Designing a minibinder for an Activator of Hsp90 ATPase homologue domain

The target is the Activator of Hsp90 ATPase homologue 1/2-like C-terminal domain-containing protein from Bacteroidota.

Target sequence: MNNRIENTITINASPAIIWGALTQPMLMRQWMGEPEMEIEVHTDWQVNGPILISGFHHIKFENKGVVLQHDINSILEYSHFSSVSRLVDIPGNYSILRFILTPIENQTILRLTIDNFPTETIFKHLEFYWRTTITLIKEFIEKEMKVIPTTTISR

Starting binder sequence: MEELKEKLKSVRARLRKLFEAAQSMISKQKLDDKDFKSYFKDDFEYIERILEKLKKEADDEDGDFELFLLESDFRKLKRFFKRLKE

Structure prediction before any mutation:
């Protein structure tokens, strides 16, 4: 089945602010999950380098991938494989996440696409997860980042 | 046993129903009714009851991964509704 997940949302912020929310580990954990999940993001964002996202939800989980594209304020792309899937760790079992930022006047369009789904169960979960998460990203940026001045936000 | 698969399918359908309701309310900008949780109470209770039963039955069977994902999705949905009520 040739499926693609596609979610688009308009955010009242610059691409640079959204980029920070998508790439800074301390900001990513704010919208990726709940505080008790203790989300950790480990990456230096080097193309072809690793990205590891871990946490706890009933059991410890680790999602790993490779950074595929890191065009500052424009395109972020990385692969995703879940340790709890029990699938063999081969490239065919990775999904590809891509975030695309398109400025439009004083707002930014965030477009998320996801390709490659090893199973229908994984497809349905990623569809649900990211449909809800893209809204949480918008709310985090508009309600929390813009209200709270912070010296930790880098461009 | 197809009964486990049928229950998992039923839980997934109910989660999708609740998610679509939440998305409709976000499209209208915010949740207007503080009674929103009560409108969907039966669906939440059904999902909770079935997931608890399935957790007891699926110790280390093939259903563990799908059950893990459904539990995660249900918890995310509960938090999603909570944040919409701010």
């Amino acid at each position: 089945m040739n499926n693609r997940i596609e979610n688009t949302i308009t955010i009242n912020a610059s691409p640079a602010i959204i980029w920070g929310a998508l790439t800074q580990p301390m900001l990513m954990r704010q919208w990726m999950g709940e505080p008790e999940m203790e989300i950790e993001v480990h990456t230096d964002w080097q193309v072809n380098g690793p990205i590891l996202i871990s946490g706890f939800h009933h059991i410890k989980f680790e999602n790993k991938g490779v950074v595929l594209q890191h065009d500052i304020n424009s395109i972020l792309e990385y692969s995703h494989f879940s340790s709890v899937s029990r699938l063999v760790d081969i490239p065919g079992n990775y999904s590809i996440l891509r975030f695309i930022l398109t400025p439009i006047e004083n707002q930014t369009i965030l477009r998320l696409t996801i390709d490659n789904f090893p199973t229908e169960t994984i497809f349905k979960h990623l569809e649900f997860y990211w449909r809800t998460t893209i809204t949480l990203i918008k709310e985090f940026i508009e309600k929390e980042m813009k209200v709270i001045p912070t010296t930790t936000i880098s461009r | 046993m197809e009964e486990l698969k049928e229950k998992l399918k039923s839980v997934r359908a109910r989660l999708r129903k609740l998610f679509e309701a939440a998305q409709s309310m976000i499209s209208k900008q915010k949740l207007d009714d503080k009674d929103f949780k009560s409108y969907f109470k039966d669906d939440f209770e059904y999902i909770e009851r079935i997931l608890e039963k399935l957790k007891k039955e699926a110790d280390d069977e093939d259903g563990d991964f799908e059950l893990f994902l459904l539990e995660s999705d249900f918890r995310k949905l509960k938090r999603f509704f909570k944040r919409l009520k701010e």

All structures and binding changes described here are computed predictions, not measurements.

1. Could leucine in place of the binder's Phe80 weaken the interaction? Result: Unlikely; it is predicted to strengthen it greatly. On helix 3, Phe80 rests against target Thr135 and Leu136, whereas leucine meets Thr132 and Leu136. The smaller hydrophobic side chain probably fits this surface better. This design becomes the parent sequence, the best so far and the basis for further mutations.

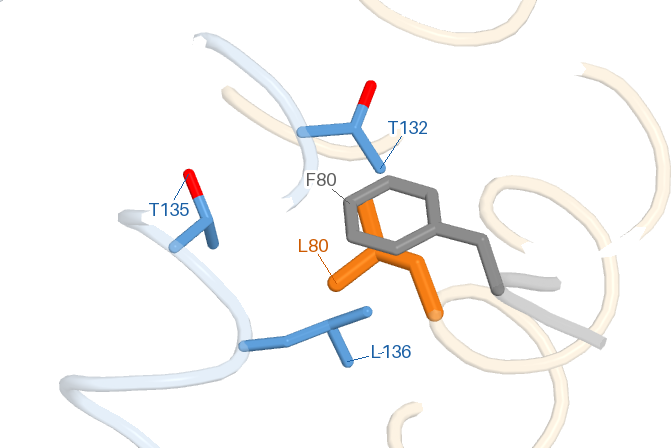
Leucine (orange) in place of Phe80 (gray), with target Thr132, Thr135 and Leu136 (blue). Dashes in these pictures mark polar contacts in a single prediction; a bond that most other predictions lack is treated as absent in the text.

2. Does the binder bind better with isoleucine in place of Ser72 and phenylalanine in place of Leu84? Result: Yes, better, as modelled. Ser72, on helix 3, only grazes the target, while isoleucine settles against target His57 and Tyr129. Loop position 84 makes no lasting contact with either side chain. Added hydrophobic contact is a plausible cause, but neither mutation is tested alone. Both are carried forward.

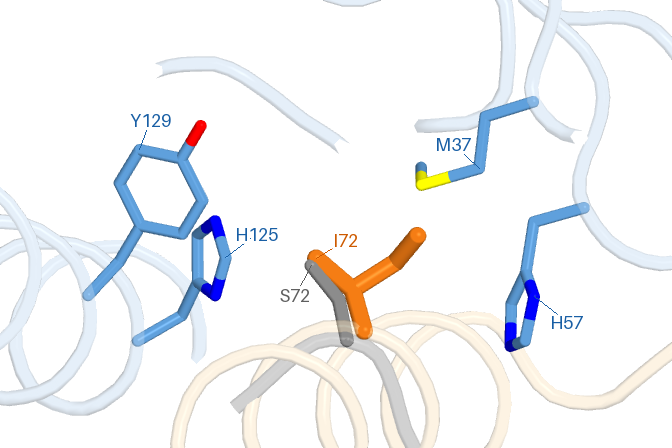
Isoleucine in place of Ser72, with target Met37, His57, His125 and Tyr129.

3. Is valine in place of the binder's Arg83 a gain or a loss? Result: Seemingly a loss in predicted binding. Arg83, on helix 3, forms a salt bridge with target Glu139. Valine touches target Leu136 and Glu139 but cannot pair with a charge, which probably explains the loss. Arginine stays.

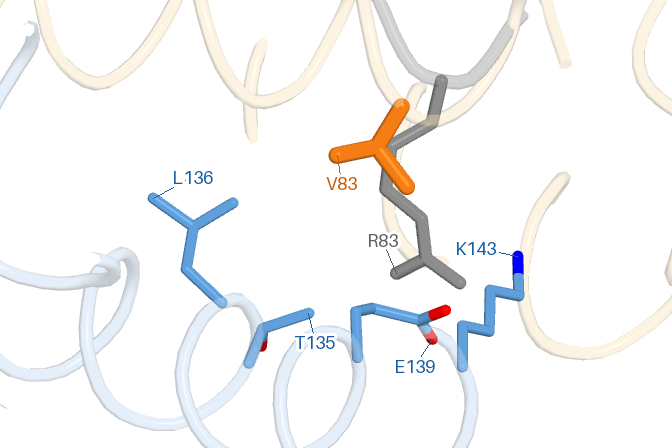
Valine in place of Arg83, with target Leu136, Glu139 and Lys143.

4. Suppose the binder has glutamine in place of Arg12. Is that an upgrade? Result: No, a predicted downgrade. Arg12, on helix 1, lies against target Lys124 despite their like charges, and the shorter glutamine hardly reaches it. That contact may matter more than the repulsion. Arginine stays.

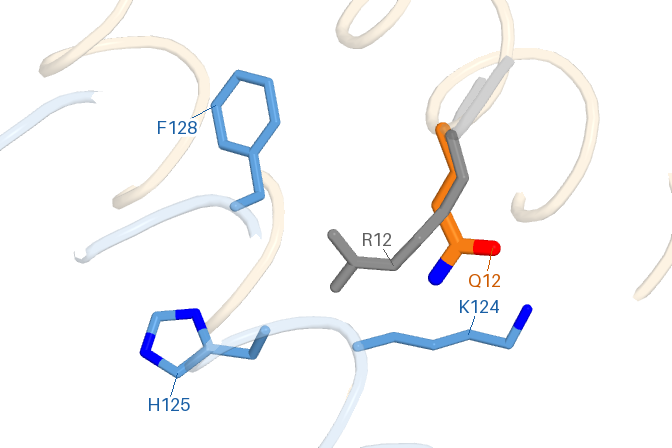
Glutamine in place of Arg12, with target Lys124, His125 and Phe128.

5. Is glutamate in place of both Lys55 and Asp62 an upgrade over the parent sequence? Result: No, it is a large predicted downgrade. Lys55, on helix 2, and Asp62, in a loop, only brush target His58 and Arg86 respectively, and neither glutamate holds a contact. Binder Arg12, Leu15 and Phe19 lose contacts with target Lys124 or Phe128, which binder Tyr46 and Asp43 now meet. This suggests a shifted binding position, though this trial cannot separate the mutations' effects. Neither is kept.

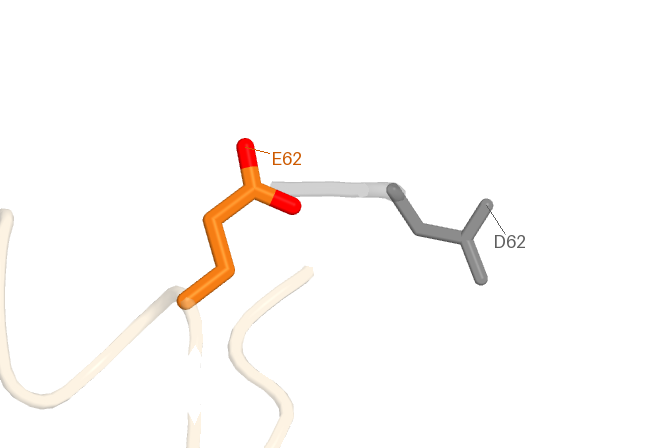
Glutamate in place of Asp62, with the earlier binder superimposed on the new pose.

6. Say the binder has glutamate in place of Leu80. Gain, loss or no real change? Result: A large predicted loss. Leucine nestles among target Thr132, Thr135 and Leu136, while glutamate only skims Thr132. This patch probably accommodates a charge poorly. Leucine stays.

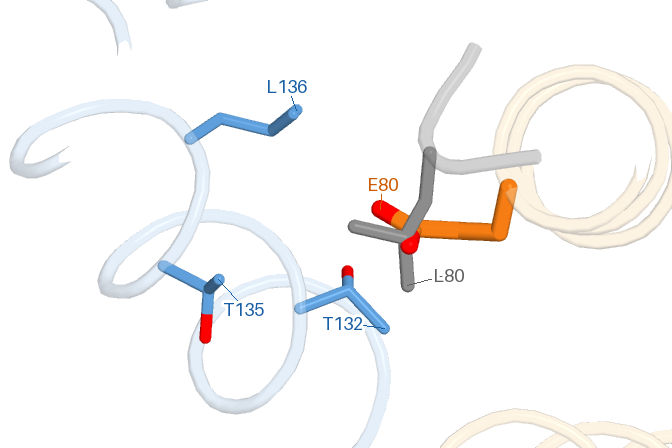
Glutamate in place of Leu80, with target Thr132, Thr135 and Leu136.

7. Could isoleucine in place of the binder's Lys76 weaken the interaction? Result: Unlikely; it is expected to stay similar. Lys76, on helix 3, hydrogen-bonds to target Tyr129, Thr133 and the backbone of Trp31 and Met32. Isoleucine loses these bonds but still touches target Tyr129, Thr132 and Leu136, so nonpolar contact may suffice. Lysine stays.

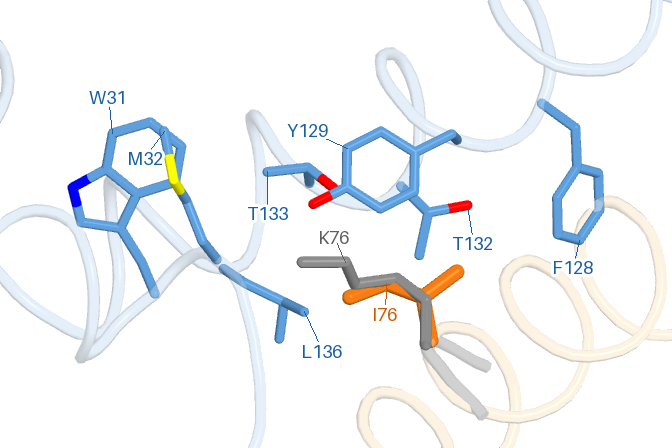
Isoleucine in place of Lys76, with target Trp31, Met32, Tyr129, Thr132, Thr133 and Leu136.

8. Does the binder bind better with phenylalanine in place of Lys55? Result: No, far worse, as modelled. The faint contact with target His58 disappears, and binder helix 1 again cedes contacts to binder Asp43 and Tyr46. Losing Lys55 could therefore account for trial 5 too, although its own slight contact does not explain the effect. Lysine stays.

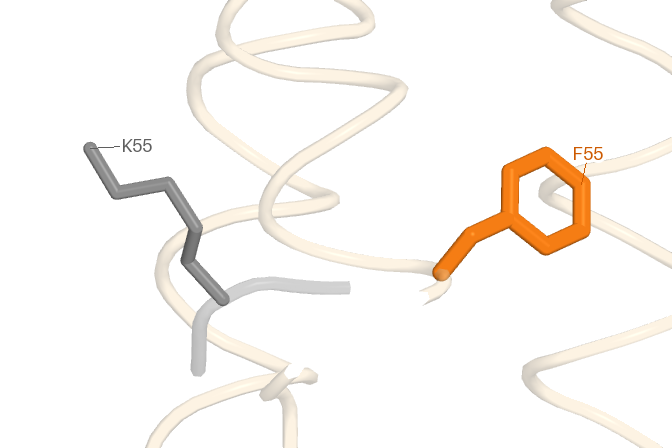
Phenylalanine in place of Lys55, with the earlier binder superimposed on the new pose.

9. Is phenylalanine in place of the binder's Arg79 a gain or a loss? Result: Seemingly a gain in predicted binding. Arg79, on helix 3, forms a salt bridge with target Glu34 and hydrogen-bonds to the backbone of Gln30 and Gly33. Phenylalanine instead lies across target Trp31, Gly33, Glu34 and Leu136. Burying this surface probably outweighs the lost polar bonds. The mutation joins the parent sequence.

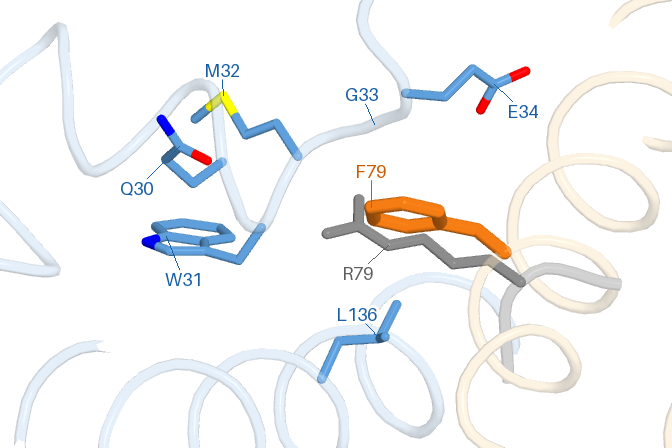
Phenylalanine in place of Arg79, with target Gln30, Trp31, Gly33, Glu34 and Leu136.

10. Suppose the binder has threonine in place of Leu69. Is that an upgrade? Result: No, a predicted downgrade. Both side chains meet target His125 from helix 3, so that contact does not explain the difference. Threonine's polar hydroxyl may be costly to bury. Leucine stays.

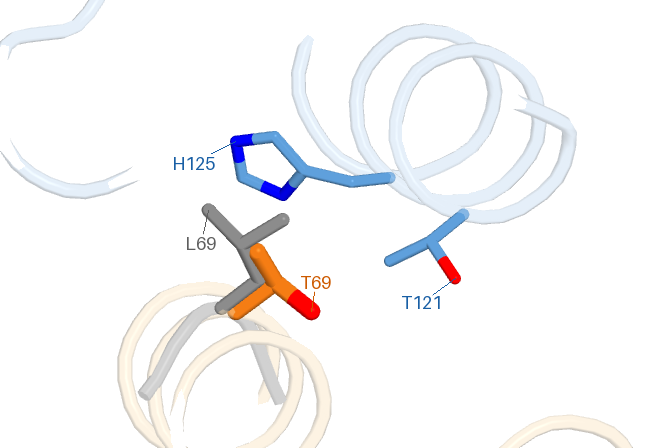
Threonine in place of Leu69, with target Thr121 and His125.

11. Is glutamate in place of Leu77 an upgrade over the parent sequence? Result: No, it is a large predicted downgrade. Leu77, on helix 3, presses against target Phe128. Glutamate trades this for a hydrogen bond to target Thr132, probably poor compensation for losing a hydrophobic contact and introducing a charge. Leucine stays.

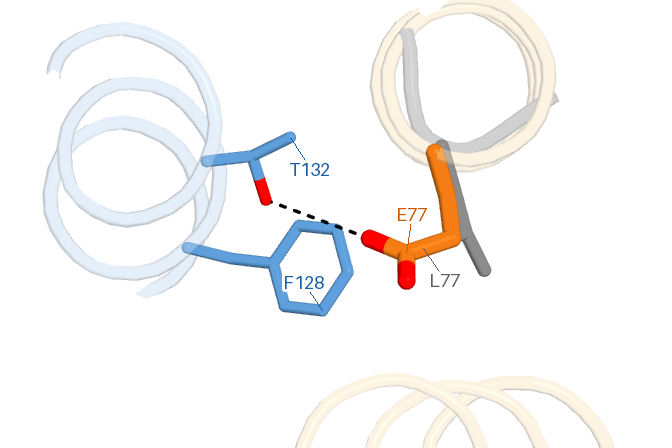
Glutamate in place of Leu77, with target Phe128 and Thr132.

12. Say the binder has glutamate in place of Arg75. Gain, loss or no real change? Result: No real change is predicted. Arg75, on helix 3, pairs with target Glu34, touches Met37 and hydrogen-bonds to His57 and the Phe56 backbone. Glutamate simply rests against target His57. Binder Lys82 takes over the salt bridge, which may compensate. Arginine stays.

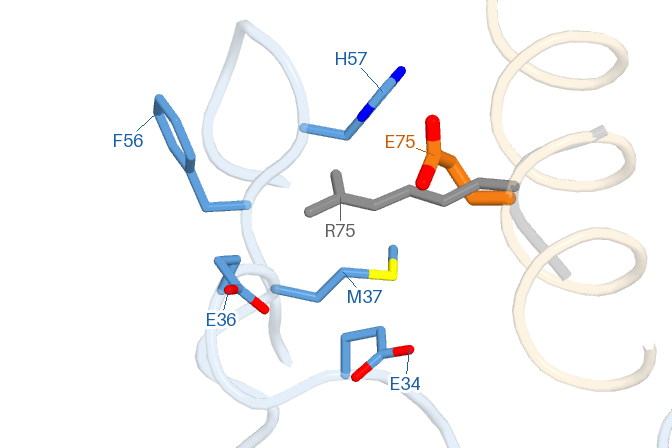
Glutamate in place of Arg75, with target Glu34, Met37, Phe56 and His57.

13. Could valine in place of the binder's Leu15 weaken the interaction? Result: Yes, it is predicted to weaken it greatly. Both side chains reach target Phe128 from helix 1, and the contacts gained and lost elsewhere offer no clear explanation. The shorter, beta-branched valine may support the helix less well. Leucine stays.

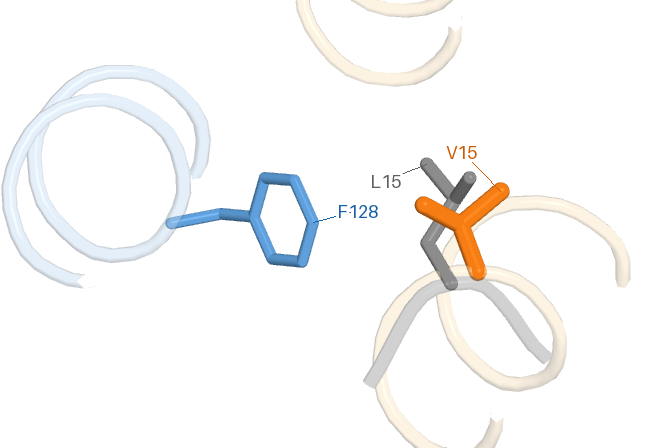
Valine in place of Leu15, with target Phe128.

14. Does the binder bind better with asparagine in place of Leu77 and isoleucine in place of Phe79? Result: No, far worse, as modelled. In the parent sequence, Leu77 meets target Phe128, and Phe79 covers the patch around target Trp31. The variant cannot be placed reliably on the target, so its contacts are unknown, and neither mutation can be blamed alone. Neither is kept.

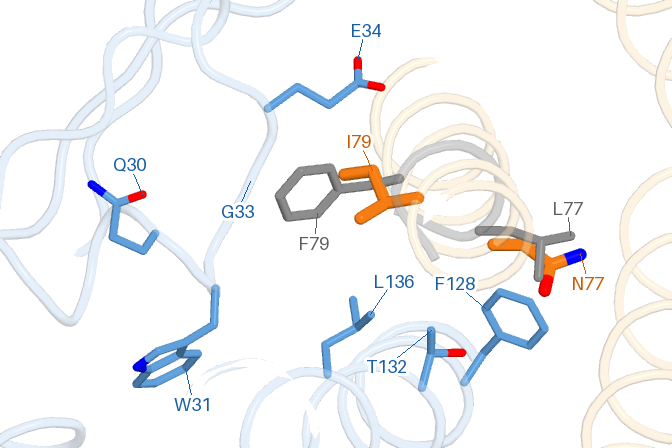
Asparagine in place of Leu77 and isoleucine in place of Phe79, with target Trp31, Glu34, Phe128 and Leu136.

15. Is valine in place of the binder's Leu69 a gain or a loss? Result: Seemingly neither; the prediction is a wash. Valine preserves the contact with target His125. Because it resembles threonine in shape, polarity rather than size probably explains trial 10. Leucine stays.

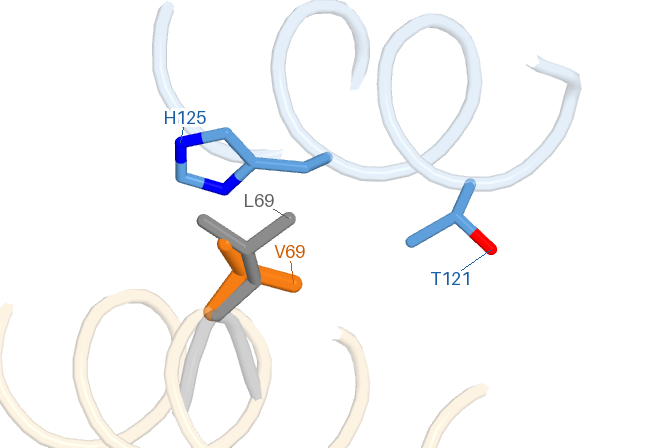
Valine in place of Leu69, with target Thr121 and His125.

16. Suppose the binder has threonine in place of Arg16 and lysine in place of Ile26. Is that an upgrade? Result: No, more of a wash in predicted binding. On helix 1, threonine gives up a salt bridge with target Glu127 but removes a positive charge near target Arg131. Ile26 scarcely reaches the target, while lysine brings a like charge near target Lys143. These effects may cancel. Neither mutation is kept.

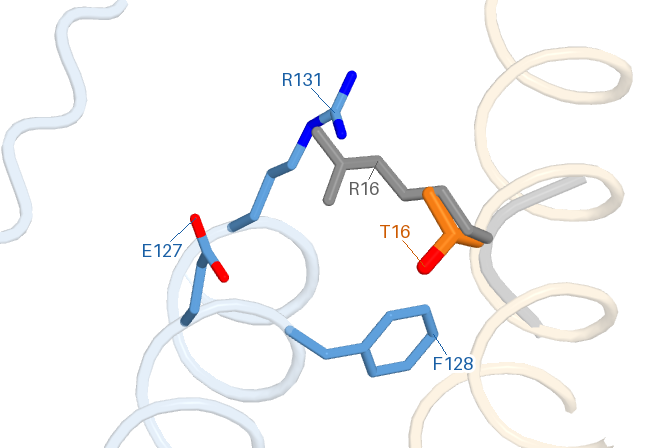
Threonine in place of Arg16, with target Glu127, Phe128 and Arg131.

17. Is tyrosine in place of Arg75 an upgrade over the parent sequence? Result: No, it is a predicted sideways move. Tyrosine replaces the salt bridge to target Glu34 with a hydrogen bond to its backbone, and lies against target Gly33, Met37 and His57. This position seems to accept varied chemistry. Arginine stays.

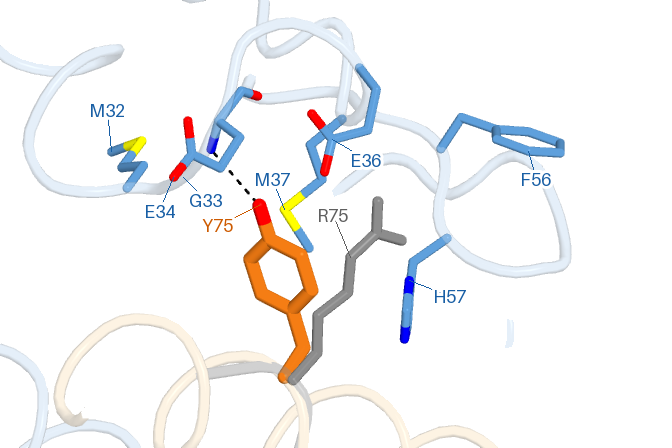
Tyrosine in place of Arg75, with target Gly33, Glu34, Met37 and His57.

18. Say the binder has leucine in place of Phe68. Gain, loss or no real change? Result: No real change is predicted. Phe68, on helix 3, touches target His57, Ile59, Phe61 and Val84, while leucine retains only Val84. The ring's wider reach appears dispensable. Phenylalanine stays.

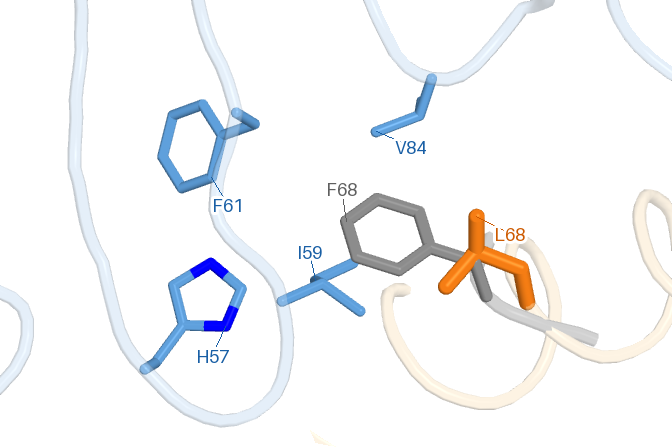
Leucine in place of Phe68, with target His57, Ile59, Phe61 and Val84.

The best design comes from trial 9 and carries Ile72, Phe79, Leu80 and Phe84. It is predicted to bind far better than the starting binder, with a confidently modelled interface.

Final binder sequence: MEELKEKLKSVRARLRKLFEAAQSMISKQKLDDKDFKSYFKDDFEYIERILEKLKKEADDEDGDFELFLLEIDFRKLKFLFKRFKE

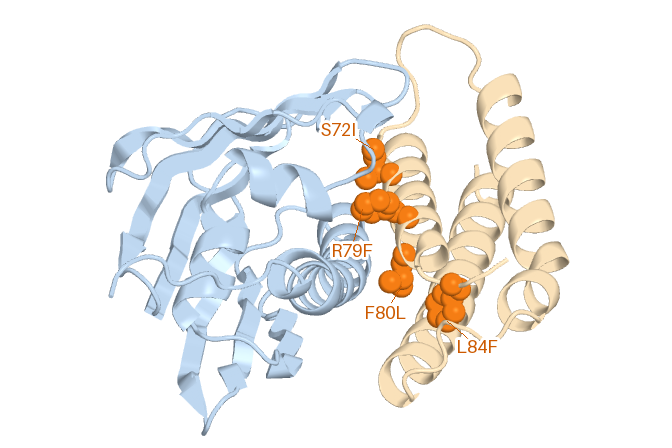
The final complex, with the target pale blue, the binder pale orange and side chains that differ from the start as orange spheres.

The predictions favor a hydrophobic face on binder helix 3, supported by helix 1. They favor leucine at binder positions 15 and 77 against target Phe128, leucine at 80 against target Thr132 and Leu136, and phenylalanine at 79 beside target Trp31. Position 69 suits leucine or valine against target His125. Isoleucine at 72 probably helps against target His57 and Tyr129, though it is introduced only together with Phe84.

Around this face, the predictions favor keeping binder Arg83 for its salt bridge to target Glu139, Arg12 for its reach to target Lys124, and Lys55 for reasons the contacts leave unclear. Binder positions 68, 75 and 76 tolerate the replacements tried, as do 16 and 26 when changed together. The predictions argue against glutamate at 77 or 80, threonine at 69 and valine at 15.